The target is an acyl carrier protein from Amycolatopsis.

Target sequence: MSTTEEQVRTLLIEKLRVKPDALGADVTLEELSFDSLVLIELSLLLEKRFGIRLAEGELTGEHSIAGVAELVDGKEAAVR

Starting nanobody, numbered sequentially along the chain: EVQLVESGGGLVQAGGSLRLSCVASGITISDDIMAWYRQPPGNERDWVATIFGDRRVYADSVKGRFTVSRDNAKNTLYLQMNSLEPEDTATYYCWDLDDEIWGQGTLVTVSS

A model of the two together, with the target as the first chain:
């Protein structure tokens, strides 16, 4: 598990109150019952934590936690 | 002591305008994700707007009529509400996502 993925899991637990036992290896955001508001909140939390910018619709319910981490990693590389 | 205190609510006719303020004390909100929510009478609390840095995001029901802003020197969050409708009647709350703190609310009543 990447450092980015660990940090994303921590944000989910600490800021969005996801229970740790709901965070399986392949769980998607829609399986966590994230609606559009929660996706907006997660997007802003990611922007703040990683210093990136996410366009509307880039983060979706179809993302797994690893998929979110890959998105963040790609954005971090572009900002540098 | 950490608190958020809303003000600026009141009675206004439909089509009118109000500006709400949320003053933070005990914390600094300049780098926080801040939001406005509202609770219509007898209903659940609904999201209105969120601000972080230069990002401003609005619920569809208020886009084009409401503007969220922040004055970092005054540690204050604002909600400018224009073209008010009776459906905007609610108690308005500010929320600090980072520190997980709600304000106590300010009542807005829009008469027809």
């Amino acid at each position: 598990m990447s450092t980015t993925e660990e940090q994303v899991r921590t944000l989910l637990i600490e800021k969005l109150r996801v229970k740790p036992d709901a965070l399986g290896a392949d769980v998607t955001l829609e399986e966590l019952s994230f609606d559009s508001l929660v996706l907006i909140e997660l997007s802003l939390l990611l922007e703040k934590r990683f210093g990136i910018r996410l366009a509307e619709g880039e983060l979706t319910g179809e993302h797994s936690i690893a998929g979110v981490a890959e998105l963040v990693d790609g954005k971090e590389a572009a900002v540098r | 002591e950490v608190q958020l205190v809303e003000s600026g609510g009141g009675l206004v006719q439909a089509g009118g305008s109000l500006r709400l303020s949320c003053v933070a004390s005990g914390i600094t909100i300049s780098d926080d994700i801040m939001a406005w929510y509202r609770q219509p009478p007898g209903n659940e609390r609904d999201w209105v707007a969120t601000i972080f840095g230069d990002r401003r995001v609005y619920a569809d029901s208020v886009k084009g009529r409401f503007t969220v802003s922040r004055d970092n020197a005054k540690n204050t969050l604002y909600l400018q509400m224009n073209s008010l409708e009776p459906e905007d009647t609610a108690t308005y709350y500010c929320w600090d996502l980072d520190d997980e703190i709600w304000g106590q609310g300010t009542l807005v009543t829009v008469s027809s």

Every structure and every gain or loss in binding here comes from prediction, not measurement.

## D54S, L97F and E100L

The binder's D54 (CDR2) and E100 (CDR3) form salt bridges with target R53 and R17, while its L97 (CDR3) rests against target L45. What happens with D54S, L97F and E100L together?

The modelled interaction gets weaker than that of the starting design, our baseline. S54 has no steady partner, F97 meets target E41, L100 meets target K15, and binder R55 lets go of target L44 and L54. The lost salt bridges may matter, but no mutation can be singled out.

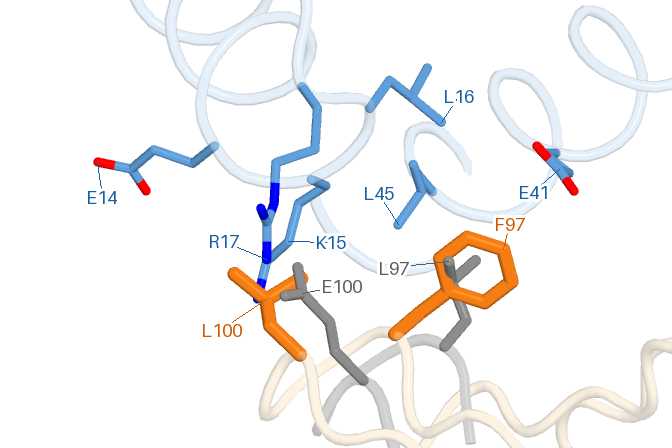
L97F and E100L near target K15, R17, E41 and L45, with old side chains gray, new ones orange and target residues blue. Only one of the repeated predictions is pictured each time, with dashes for its possible hydrogen bonds; the text goes by what most predictions agree on, which may be fewer bonds.

## L97V

What if only the leucine touching target L45 changes, through L97V?

Predicted binding drops sharply, and no reliable pose emerges. Valine may be too short to reach L45.

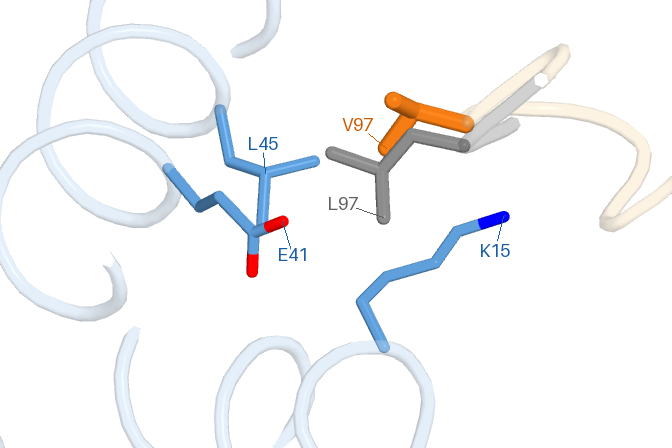
L97V beside target K15, E41 and L45.

## T50V, R55Y and D98E

In CDR2, T50 touches target L44. R55 lies against target L44 and the like-charged R53, pairs with E47 and hydrogen-bonds to the L54 backbone. In CDR3, D98 has a salt bridge with target K48 and a backbone hydrogen bond with K15. How do T50V, R55Y and D98E fare?

This mutant greatly underperforms in silico and cannot be placed confidently. Losing the charge opposite E47 is one possible cause.

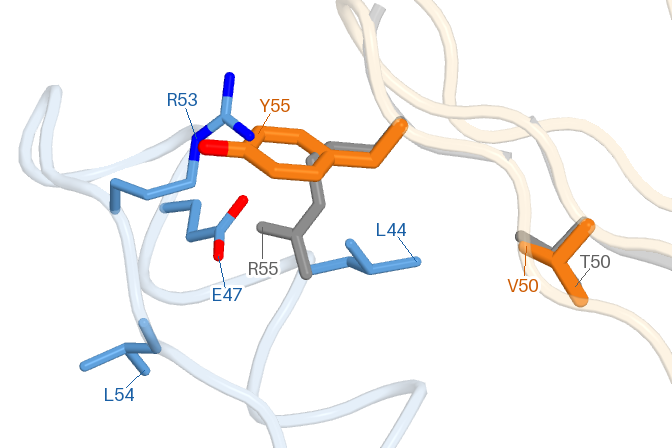
R55Y and T50V laid onto the earlier pose, near target L44, E47, R53 and L54.

## F52D

The ring of F52, in CDR2, lies across target L44, E47 and K48. What does F52D do?

It is predicted to diminish binding severely, leaving the pose uncertain. Aspartate could in principle pair with K48, but probably cannot replace the ring's broad nonpolar surface.

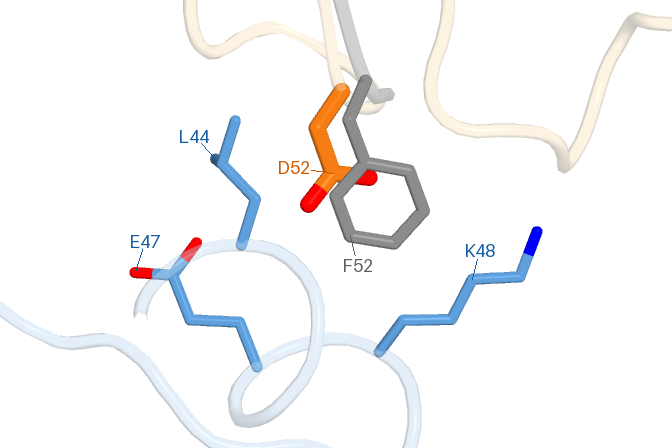
F52D beside target L44, E47 and K48.

## L97I

How does L97I, which sets an isomer of leucine opposite target L45, compare?

The mutant is predicted to bind more weakly, with no dependable pose. Since size is unchanged, the position of the branch seems to matter.

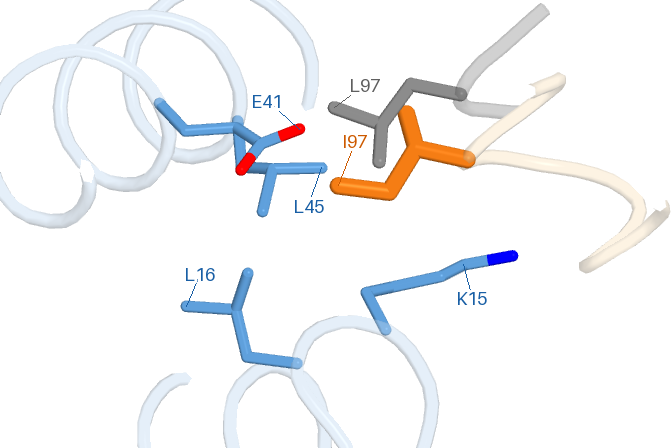
L97I near target K15, L16, E41 and L45.

## F52S, D54N and L97E

Binder F52 covers target L44, E47 and K48, D54 pairs with target R53, and L97 touches target L45. What follows from F52S, D54N and L97E?

The modelled interaction gets far weaker, and its geometry is unresolved. Removing two hydrophobic side chains and a charge together plausibly costs too much.

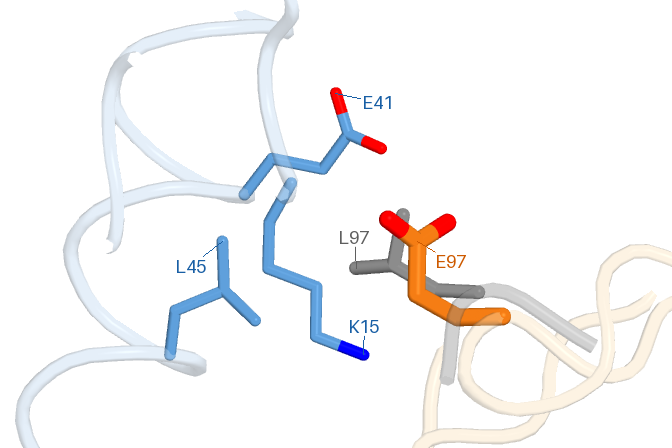
L97E beside target K15, E41 and L45.

## I33P, L97F and D98G

In CDR1, I33 sits against target L44 and L45. Binder L97 shares L45, and D98 holds target K15 and K48. Where do I33P, L97F and D98G lead?

They lead to much weaker predicted binding, without a trustworthy pose. Proline restricts a backbone and glycine loosens it, so both loops may change shape.

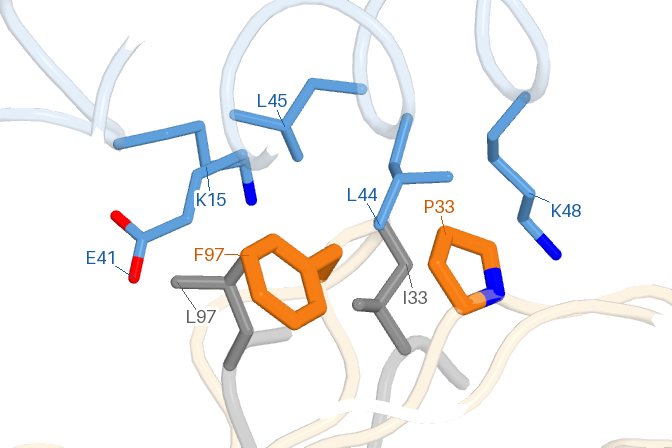
L97F and I33P near target K15, E41, L44, L45 and K48.

## F52W

Suppose F52W enlarges the ring lying on target L44, E47 and K48. What would you expect?

The mutant underperforms the baseline in silico. Tryptophan keeps E47 and K48 but loses L44, suggesting that the larger ring fits this helix less well.

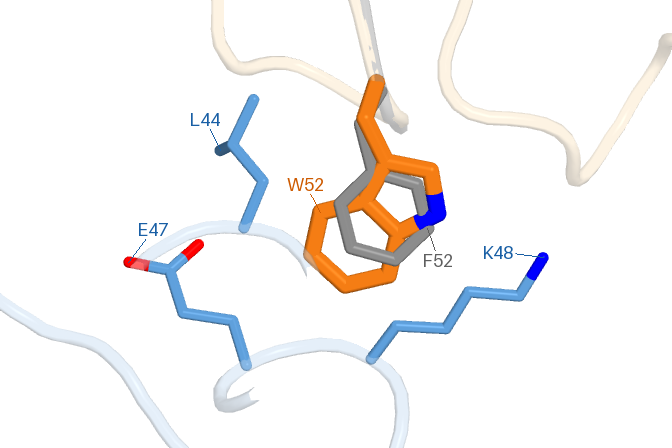
F52W beside target L44, E47 and K48.

## D54N

Binder D54 forms a salt bridge with target R53. What is the effect of D54N alone?

The mutation is predicted to diminish binding. N54 only grazes R53, binder W47 loses target I40, and binder R55 loses its hydrogen bond to target L54. Asparagine is similar in shape, so the missing charge is the likely cause.

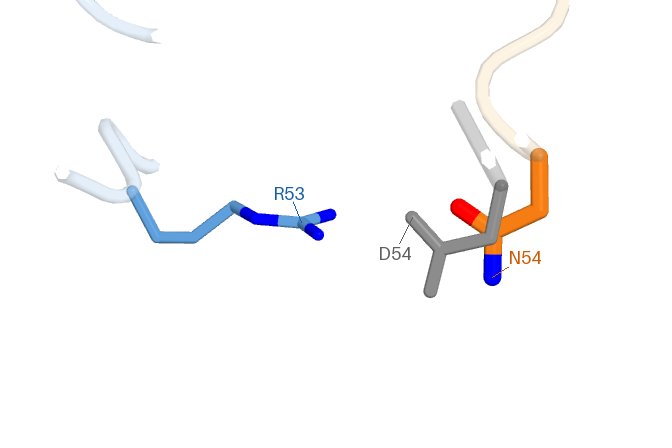
D54N beside target R53.

## L97F

And L97F by itself, replacing the leucine on target L45 with a ring?

The modelled interaction weakens. F97 keeps L45, reaches target E41 and makes a backbone hydrogen bond with K15. Binder D98 adds packing against target K48, while W47 loses target I40. These contacts, mostly gains, do not readily explain the result.

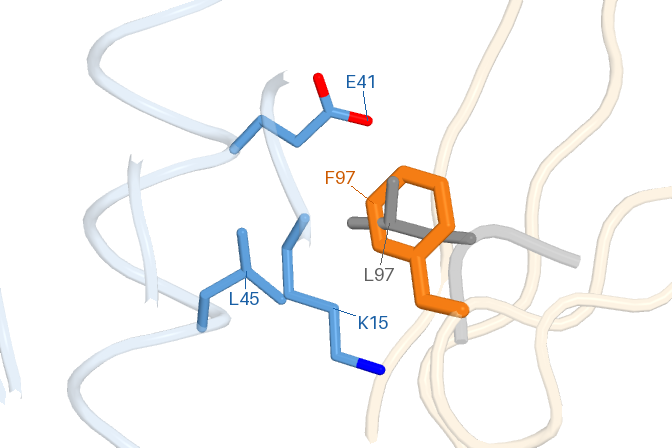
L97F beside target K15, E41 and L45.

## F52Q

What if F52Q offers target L44, E47 and K48 a neutral amide in place of the ring they touch?

Binding is predicted to be far weaker, and no convincing pose appears. Alongside F52D, this points to loss of the ring, more than charge, as the problem.

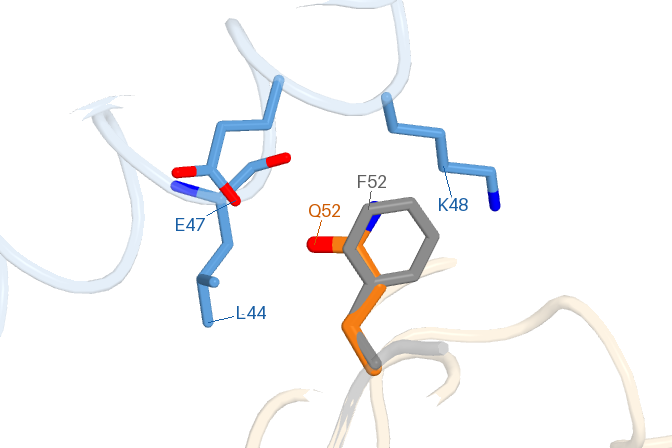
F52Q beside target L44, E47 and K48.

## T50N, F52L and L97I

Binder T50 and F52 share target L44, F52 also reaches E47 and K48, and L97 meets target L45. How does the combination T50N, F52L and L97I do?

In silico it underperforms badly, with its placement uncertain. L97I alone costs less, so the CDR2 mutations probably add to the damage.

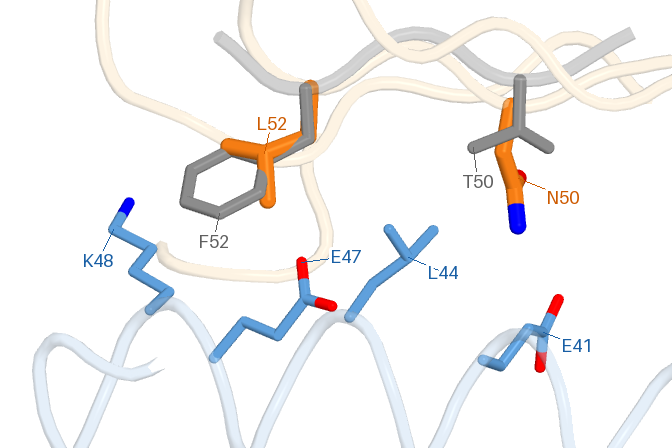
F52L and T50N near target E41, L44, E47 and K48.

## T50H

Binder T50 contacts only target L44. What comes of the bulkier T50H?

It is predicted to boost binding, and this mutant becomes the baseline. Histidine keeps L44 and also lies against target E41, so its polar ring may suit the border between hydrophobic and acidic surface.

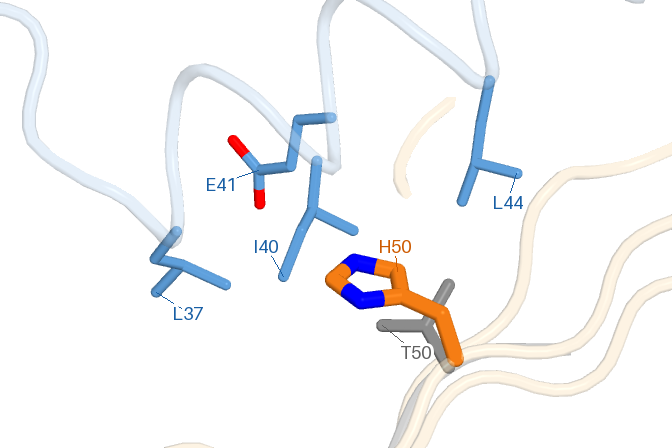
T50H near target L37, I40, E41 and L44.

## R55E

Binder R55 engages target L44, E47 and the L54 backbone, and presses against the positive R53. What does reversing its charge with R55E do?

The modelled interaction gets much weaker, with no reliable pose. Repulsion from E47 likely outweighs any attraction to R53.

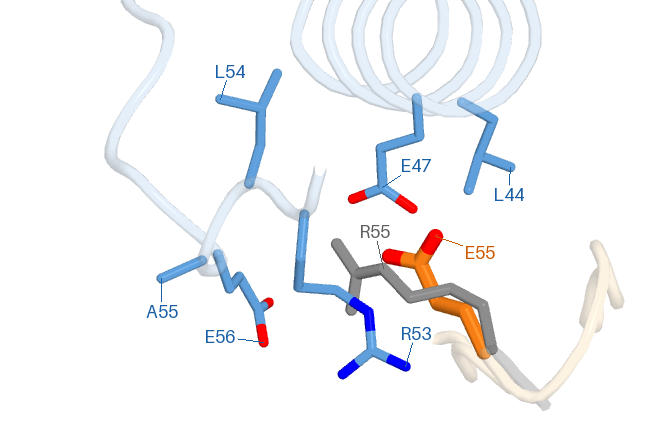
R55E laid onto the earlier pose, near target L44, E47, R53 and L54.

## R55K

What about R55K at that same spot between target E47 and R53?

This mutant outperforms the baseline in silico and replaces it. Lysine keeps target L44, the E47 salt bridge and the L54 hydrogen bond, and now packs against E47 instead of R53. Binder L97 also reaches target E41. Less crowding of positive charges may help.

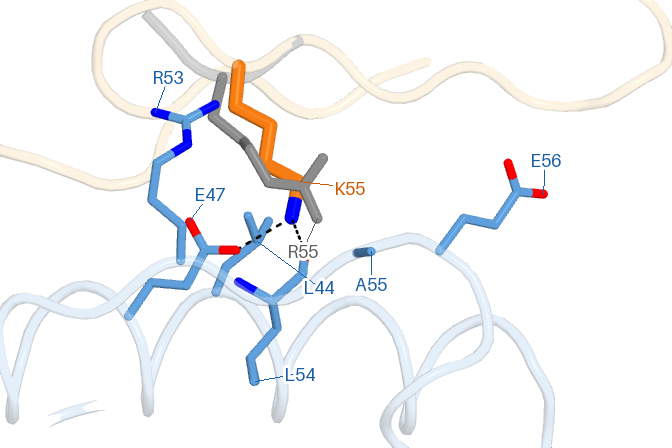
R55K near target L44, E47, R53 and L54.

## D32H, H50T and E100N

Binder D32 (CDR1) and E100 form salt bridges with target K48 and R17. H50 touches target L44 and E41, and in this baseline hydrogen-bonds to E41. What happens with D32H, E100N and the reversion H50T?

The mutant is predicted to bind more tightly and is kept. Yet H32, T50 and N100 only brush K48, L44 and R17, respectively. Binder F52 trades target E47 for L44, K55 nears target R53, Y37 loses its hydrogen bond to target E41, and W47 loses target I40. The contacts do not explain the gain, and no single mutation can take credit.

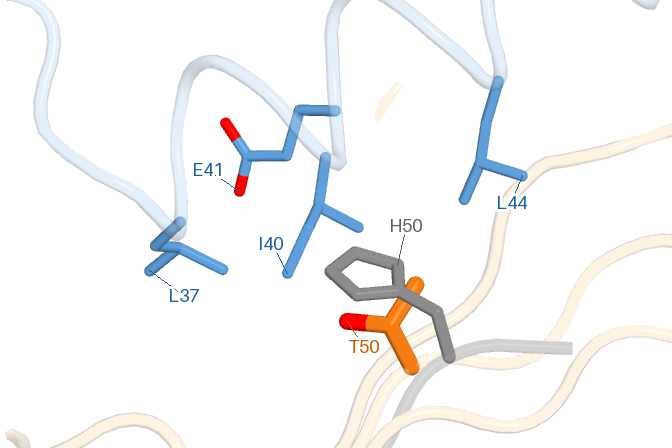
H50T near target L37, I40, E41 and L44.

## What does this target want?

The best design carries D32H, R55K and E100N, and is predicted to bind far more tightly than the start, in a confidently modelled pose.

Its sequence: EVQLVESGGGLVQAGGSLRLSCVASGITISDHIMAWYRQPPGNERDWVATIFGDKRVYADSVKGRFTVSRDNAKNTLYLQMNSLEPEDTATYYCWDLDDNIWGQGTLVTVSS

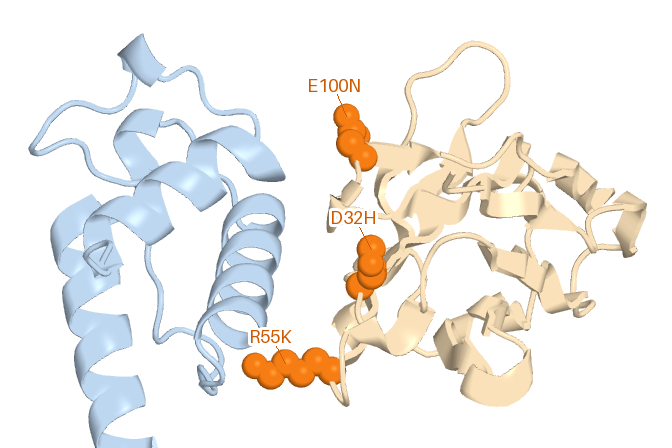
The final complex, with the target pale blue, the binder pale orange and side chains that differ from the start as orange spheres.

The predictions favor hydrophobic cover for the target's helical L44 and L45, supplied by binder I33, F52 and L97, with framework W47 on target L37 and binder V57 on target I40. Phenylalanine at 52 and leucine at 97 beat every replacement tried, so avoid polar side chains at 52 and even modest changes of shape at either position.

Around that core, they favor aspartate at 54 facing target R53, and a positive charge at 55, preferably lysine, facing target E47. Avoid neutralizing the first or reversing the second. Binder D31 and D98 retain their bonds to target K48, and D98 its bond to K15, though neither is tested alone. The salt bridges from binder 32 and 100 appear dispensable, and position 50 accommodates either threonine or histidine.